Biochemist: The target is 7,8-dihydroneopterin aldolase from Maricaulaceae, an enzyme of folate synthesis, and the binder is a nanobody.

Target sequence: MKLEPVRPGAAPAARPAHAGERTSVRVRGLRLEAEVGVYDSERGRRQPVRIDLTAEVDASAASPSGRLAEAVNYAALAETVRQIVLSRHHDLLEDLAQLIADTLFADPRITRLNLEIDKLTALDDADSVGVTLERWR

Starting nanobody: QVQLVQSGGGLVQAGGSLRLSCAASVRDFESYNMGWYRQAPGKQRELVADIFQGGTTIYADSGKGRFTISRDNAKNTVYLQMNRLKPEDTAVYYCHALTIAYGGEKAWGQGTQVTVSS

Modelled complex:
């Protein structure tokens, strides 16, 4: 998914503030082959995981001129998550979720995060099992 | 445009150490996720270490315990200290920069050869 910046008309104008409005950027269904889990059968091999994240962005922190700080980049979010997940073996999905959240929340423009991490083949009779983390400031 | 200029590679004996440096020409360096990747001949480029906005670090298993990533936001520079080097650490090492800001881009340094002789 890609976003193009909003272009002002003939002369740049500040975007008006909107009370009662929230904007979120999301990555749904990010599929990765990851080393996760505490069981001996999970070590040394990768398993399919799916990651969904939604990040609420503070529009008031964005530059009125449409500069880089105005929005959160979907592709960069996904790449950041990919780098964290694929960096090493993660024993607990809960700890992986905390690490992702800590990393993303270092950017003050992100005000709320919903993150789901699912193992897709851990139980034969379930579509998936996993954890959900929600954080806000 | 983000430009990344690397230094510090070279030839070193097994068991030795090297420190890689990467200077970034950006206005808002502290908002960037910085990292190091490496690519050995015939292999895919792989993560070595990341240091994210806010200072959180991630290390790949291959260098865990031997490599340390750090950043100096005042100098717009990220470092990789590599200790107890092994011949399998031989690769071209690439500095990497990424911001999650809209319009932010992924940028790579020019690459620095590290050769570890046995």
């Amino acid at each position: 998914m890609k976003l193009e910046p909003v272009r002002p008309g003939a002369a740049p104008a500040a975007r008006p503030a909107h009370a009662g409005e929230r904007t979120s950027v999301r990555v749904r269904g990010l599929r990765l082959e990851a080393e996760v889990g505490v069981y001996d059968s999970e070590r040394g091999r990768r398993q399919p995981v799916r990651i969904d994240l939604t990040a609420e962005v503070d529009a008031s922190a964005a530059s009125p001129s449409g500069r880089l700080a105005e929005a959160v980049n979907y592709a960069a979010l996904a790449e950041t998550v990919r780098q964290i997940v694929l960096s090493r073996h993660h024993d607990l999905l809960e700890d992986l979720a905390q690490l992702i959240a800590d990393t993303l929340f270092a950017d003050p423009r992100i005000t709320r995060l919903n993150l789901e991490i699912d193992k897709l083949t851990a139980l034969d009779d379930a579509d998936s099992v996993g954890v959900t983390l929600e954080r806000w400031r | 445009q983000v430009q990344l200029v690397q230094s510090g590679g070279g030839l070193v004996q097994a068991g030795g150490s090297l420190r890689l440096s990467c200077a970034a020409s950006v206005r808002d360096f502290e908002s960037y996720n910085m990292g190091w990747y490496r690519q050995a001949p015939g292999k895919q480029r792989e993560l070595v270490a990341d240091i994210f906005q806010g200072g959180t670090t991630i290390y790949a298993d291959s260098g865990k315990g031997r490599f340390t990533i750090s950043r100096d936001n005042a100098k717009n520079t990220v470092y990789l200290q590599m200790n107890r080097l092994k011949p399998e650490d031989t690769a071209v090492y690439y500095c990497h920069a990424l911001t999650i800001a809209y319009g932010g881009e992924k940028a790579w340094g020019q690459g620095t050869q590290v050769t570890v002789s046995s």

Where is the site?

Structural biologist: It is a largely helical face around the target's Thr80, Gln83 and Thr103, edged by loops carrying Asn73 and Asp107. Numbering is sequential along each chain, not an antibody scheme. All structures and outcomes here are computed predictions, untested by experiment.

Biochemist: What about aspartate in place of the binder's Ile100, with valine in place of Tyr102?

Structural biologist: Both sit in CDR3. Ile100 rests on the target's Ala76, Leu77 and Asp107 and makes a backbone hydrogen bond with Asn73; Tyr102 touches Ala71 and bonds to its backbone. The design scores below the start, with no dependable pose. A carboxylate beside Asp107 may be unwelcome, but either edit could be responsible.

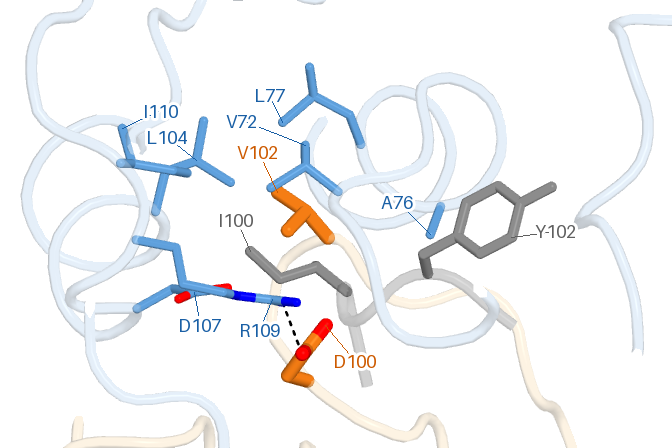
Aspartate 100 and valine 102 near the target's Ala76, Leu77 and Asp107, with old side chains gray, new ones orange and target residues blue. Here and below, any dashes link polar atoms that lie close in one sampled model; a bond that most other predictions lack is treated as absent in the text.

Biochemist: And valine in place of Ile100, with phenylalanine in place of Tyr102?

Structural biologist: Starting from those same contacts, this removes a carbon and a hydroxyl. It scores below the start, and its placement is uncertain. Valine may fill too little space, though the edits aren't separated.

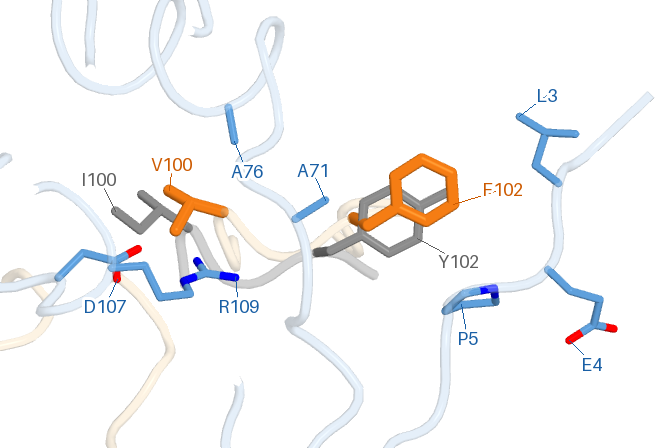
Valine 100 and phenylalanine 102 with the target's Ala71, Ala76 and Asp107.

Biochemist: Arginine in place of Gln53, and tyrosine in place of Ile100?

Structural biologist: Gln53, in CDR2, lies against the target's Ala106 and Asp107, which Ile100 also touches. This design scores above the start and becomes the parent sequence. Arg53 forms a salt bridge with Asp107, despite the target's Arg109 nearby. Tyr100 keeps isoleucine's contacts, while the binder's Asp61 leaves Arg88. Charge pairing and a larger side chain could both contribute.

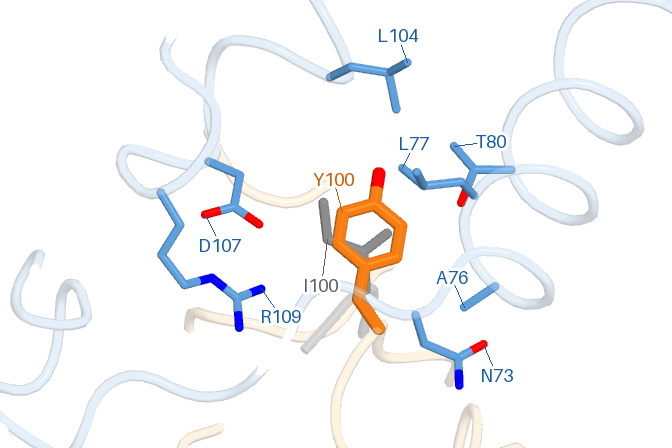
Tyrosine 100 among the target's Asn73, Ala76, Leu77 and Asp107.

Biochemist: What does aspartate in place of Tyr102 do alone?

Structural biologist: In the parent sequence, Tyr102 only grazes the target's Glu70. The design scores far below it and has no reliable pose. Repulsion from Glu70 is plausible, as is losing a ring that supports the loop.

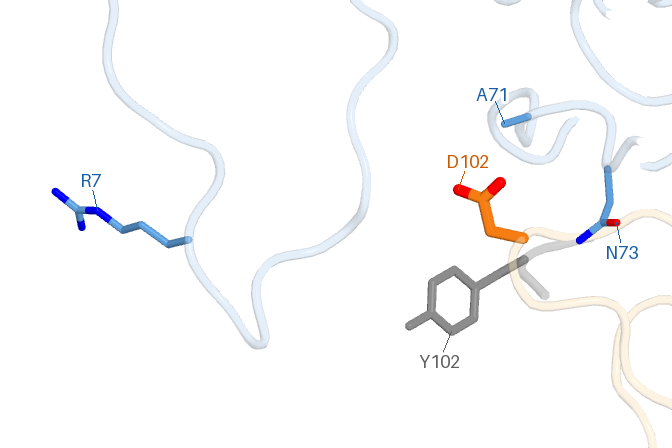
Aspartate 102 with the target's Arg7, Ala71 and Asn73.

Biochemist: Threonine in place of Gly103?

Structural biologist: This CDR3 glycine just brushes the target's Asn73. Threonine scores far below the parent sequence, and the docking becomes uncertain. The loop may need glycine's backbone freedom or lack room for a side chain.

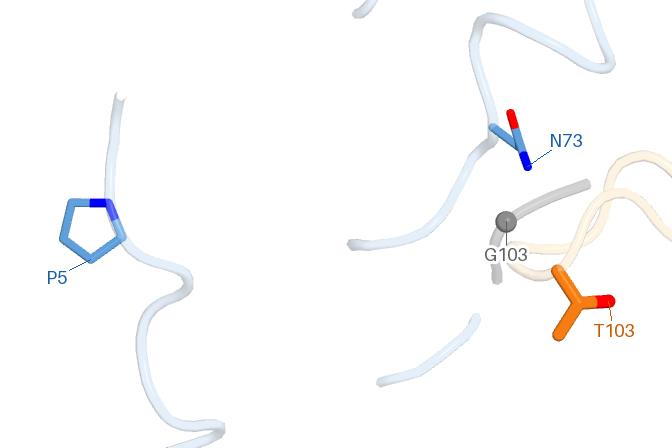
Threonine 103 beside the target's Pro5 and Asn73.

Biochemist: How about aspartate in place of Arg27, plus serine in place of His96?

Structural biologist: Arg27, in CDR1, has no lasting target contact, and His96, in CDR3, scarcely reaches Gln83. The pair scores below the parent sequence. Neither new residue holds a contact, although the binder's Lys106 gains a salt bridge with Glu79. The contacts don't explain the drop.

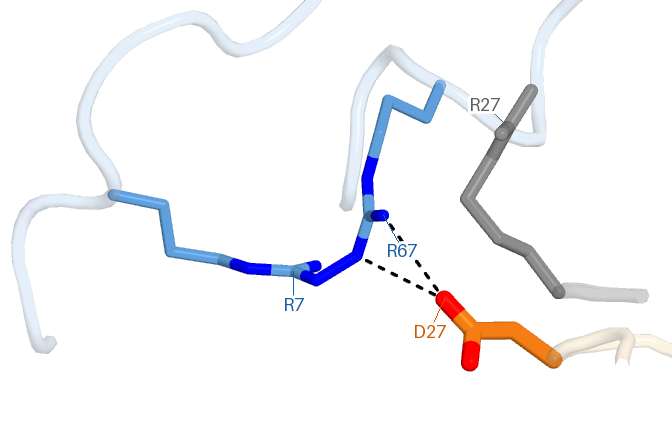
Aspartate 27 with the target's Arg7 and Arg67.

Biochemist: Serine in place of Ile58, with phenylalanine in place of Gly103?

Structural biologist: Ile58, in CDR2, leans on the target's Ile84, and Gly103 skims Asn73. The result scores far below the parent sequence, without a trustworthy pose. Serine gives up hydrophobic surface, but replacing the glycine, as with threonine, might be enough.

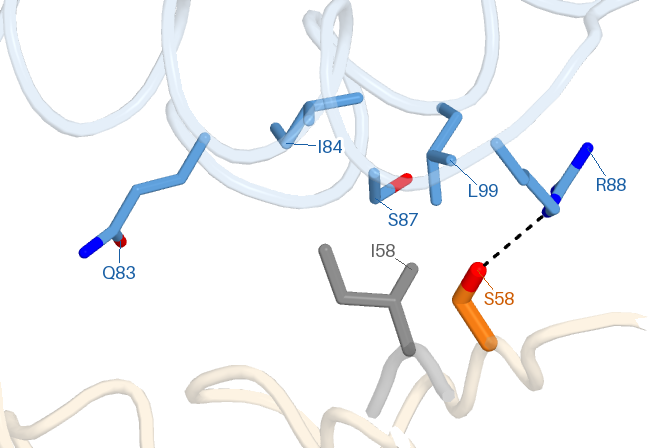
Serine 58 facing the target's Gln83, Ile84 and Ser87.

Biochemist: Histidine in place of Tyr100?

Structural biologist: Tyr100 covers the target's Ala76, Leu77 and Asp107, its backbone bonded to Asn73. Histidine scores far below the parent sequence, leaving the binding mode unresolved. A ring alone seems insufficient: this spot probably prefers a large, mostly nonpolar side chain, which also fits the aspartate and valine designs.

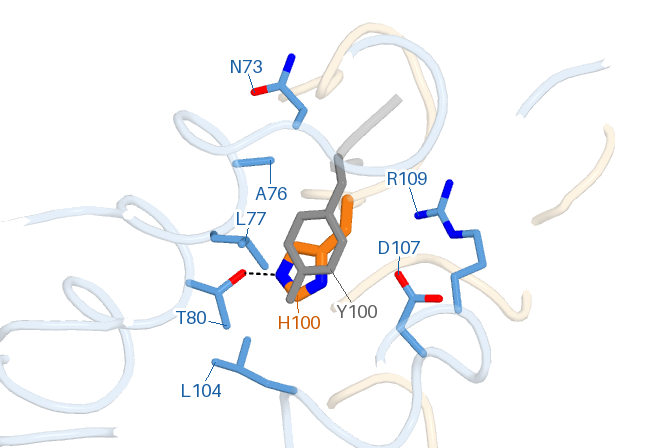
Histidine 100 with the target's Ala76, Leu77, Thr80 and Asp107.

Biochemist: Leucine in place of both Phe52 and Tyr59?

Structural biologist: Both are in CDR2. Phe52 sits on the target's Thr80, Ile84 and Thr103, whereas Tyr59 hardly meets Ser87 and Arg88. This scores far below the parent sequence, and no convincing pose emerges. Leucine may cover that patch less well than phenylalanine, though the edit at 59 could matter too.

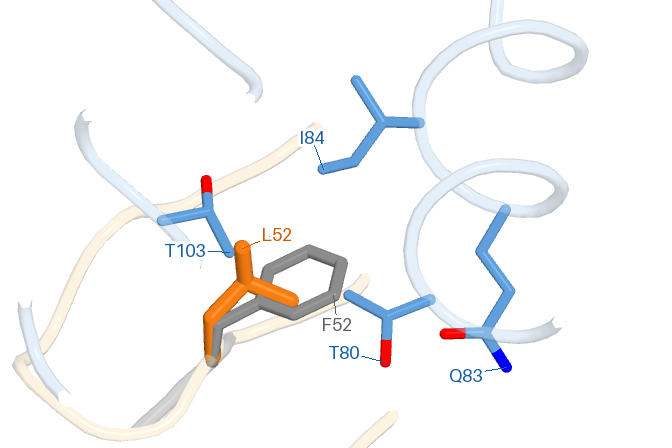
Leucine 52, laid onto the earlier design's pose, with the target's Thr80, Ile84 and Thr103.

Biochemist: Methionine in place of Thr56, and tyrosine in place of Thr99?

Structural biologist: The binder's Thr56, in CDR2, lightly touches the target's Leu99 and Thr103; its Thr99, in CDR3, grazes Ala76. Together the edits score far below the parent sequence, with the placement in doubt. Either larger side chain might crowd the interface or disturb its loop.

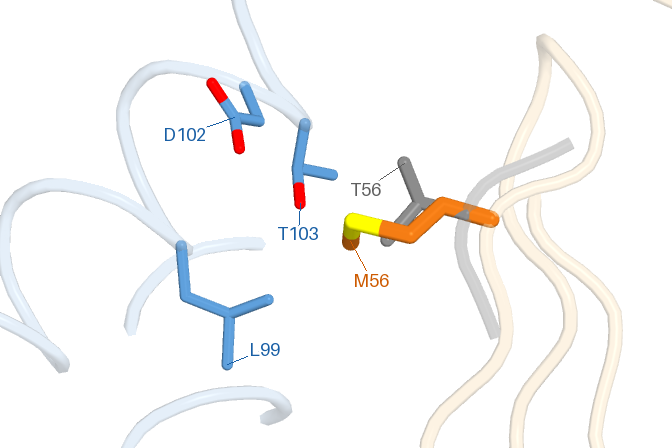
Methionine 56 near the target's Leu99, Asp102 and Thr103.

Biochemist: Tyrosine in place of Asp28, with asparagine in place of Gly104?

Structural biologist: Asp28, in CDR1, has no consistent target contact, and Gly104 brushes Asn73 and Ala76. The design scores far below the parent sequence and cannot be placed reliably. CDR3 may need this glycine too, but the edit isn't isolated.

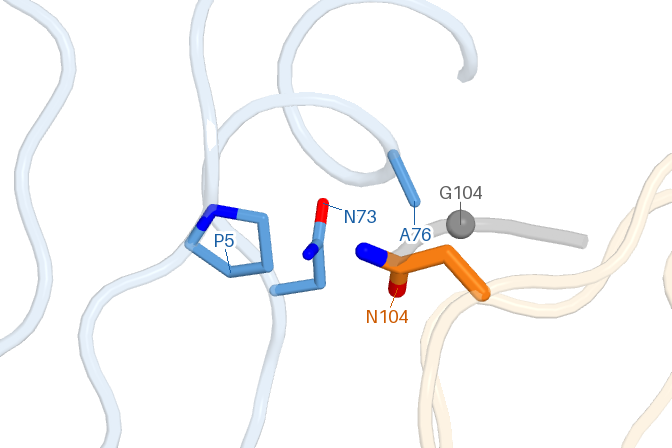
Asparagine 104, laid onto the earlier design's pose, with the target's Pro5, Asn73 and Ala76.

Biochemist: Aspartate in place of Arg27 again, now with histidine in place of Thr56?

Structural biologist: Arg27 makes no steady contact, and Thr56 sits at the fringe of the target's Leu99 and Thr103. This combination scores far below the parent sequence, with no settled pose. Histidine may fit poorly, although aspartate 27 also appeared in an earlier losing design.

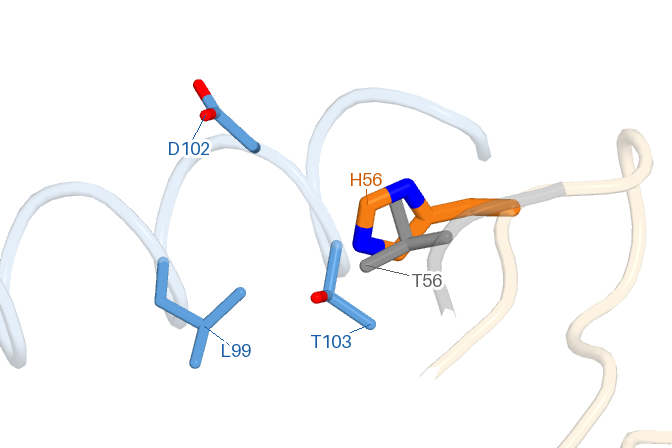
Histidine 56 beside the target's Leu99, Asp102 and Thr103.

Biochemist: Glutamate in place of Asp50, and aspartate in place of Ala101?

Structural biologist: Asp50, in CDR2, only just reaches the target's Gln83; Ala101, in CDR3, skims Glu70 and Ala71. The design scores far above the parent sequence and replaces it. Glu50 lies against Gln83 and hydrogen-bonds to it, while Asp101 forms a salt bridge with Arg109. The binder's Ile58 also meets Gln83, and Asp61 returns to Arg88. Glutamate's extra reach and the new charge pair are likely reasons, but their shares are unknown.

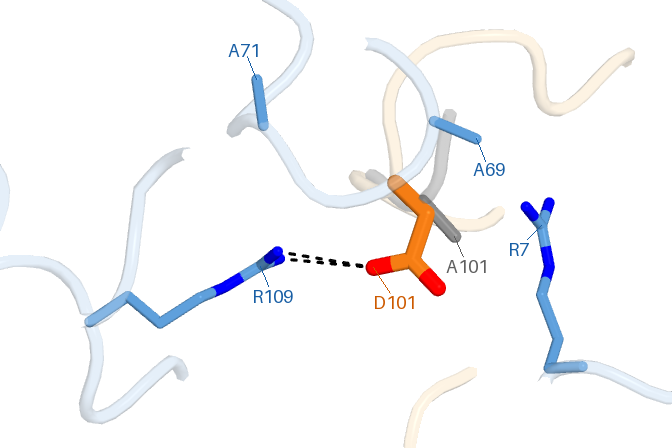
Aspartate 101 with the target's Ala69, Ala71 and Arg109, the old binder laid onto the new pose.

Biochemist: Isoleucine in place of Thr56?

Structural biologist: Threonine has only glancing contact with the target's Leu99 and Thr103. Isoleucine scores above the parent sequence and is carried forward. It nestles against Asp102 and Thr103, probably by adding nonpolar surface while keeping threonine's branched shape. Methionine and histidine lack that shape, though both came with other edits and an earlier parent sequence.

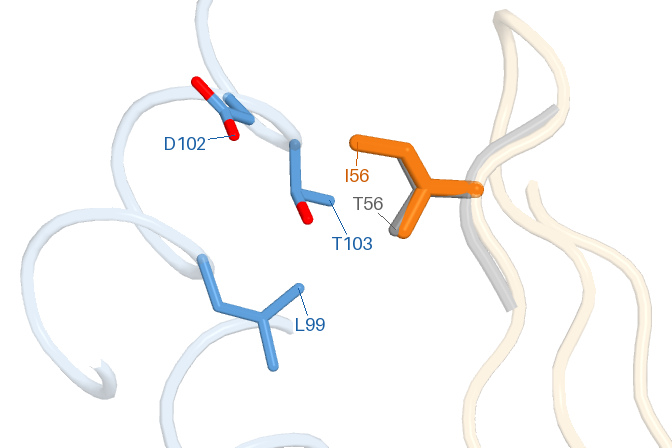
Isoleucine 56 with the target's Leu99, Asp102 and Thr103.

Biochemist: Histidine in place of Asn33, with tyrosine in place of Phe52?

Structural biologist: Asn33, in CDR1, hydrogen-bonds to the target's Thr80, and Phe52 covers Thr80, Ile84 and Thr103. The design scores far below the parent sequence. Tyr52 keeps that packing and bonds to Gln83, and Asp101 gains a backbone hydrogen bond to Asn73. However, His33 scarcely touches Thr80, Tyr100 comes off Thr80, and Tyr102 loses contact with Glu70. Disruption around Thr80 may outweigh the new bonds, with either edit a possible cause.

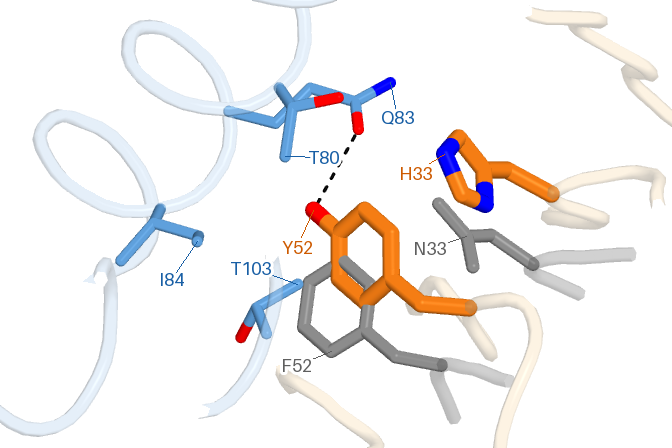
Histidine 33 and tyrosine 52 with the target's Thr80, Gln83, Ile84 and Thr103.

Biochemist: Which design is best overall?

Structural biologist: The one carrying Glu50, Arg53, Ile56, Tyr100 and Asp101. It scores far above the start, with a confidently predicted interface.

Its sequence: QVQLVQSGGGLVQAGGSLRLSCAASVRDFESYNMGWYRQAPGKQRELVAEIFRGGITIYADSGKGRFTISRDNAKNTVYLQMNRLKPEDTAVYYCHALTYDYGGEKAWGQGTQVTVSS

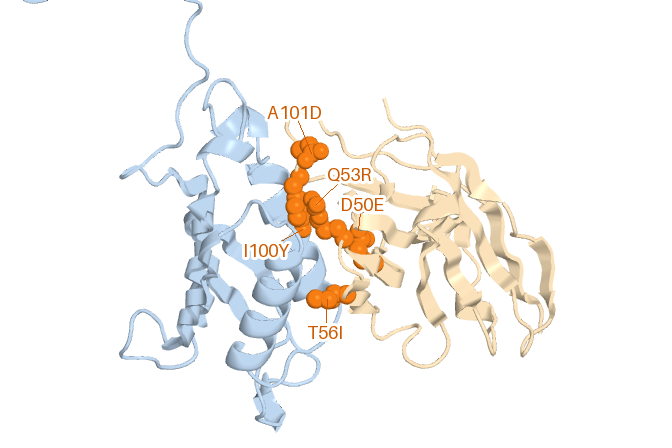
The whole final complex, target pale blue and binder pale orange, with side chains that differ from the start as orange spheres.

Biochemist: So what does this target want from a binder?

Structural biologist: The predictions favor broad, mostly nonpolar cover of its helices. The binder's Phe52 lies over Thr80, Ile84 and Thr103, branched Ile56 and Ile58 extend that patch, and Leu98 meets Ala76 and Glu79. Large Tyr100 spans Ala76, Leu77, Thr80 and Leu104, with hydrogen bonds to Thr80 and the backbone of Asn73.

Around these, they favor matched polar partners: the binder's Asn33 for Thr80, Tyr37 and Glu50 for Gln83, Arg53 for Asp107, Asp101 for Arg109, and Lys106 for Glu79.

They disfavor histidine at binder position 100, aspartate at 102 and threonine at 103. Paired edits suggest, less firmly, avoiding small residues at 58 and 100 and leaving Asn33, Phe52 and Gly104 alone. Even a residue that hardly touches the target may be costly to replace.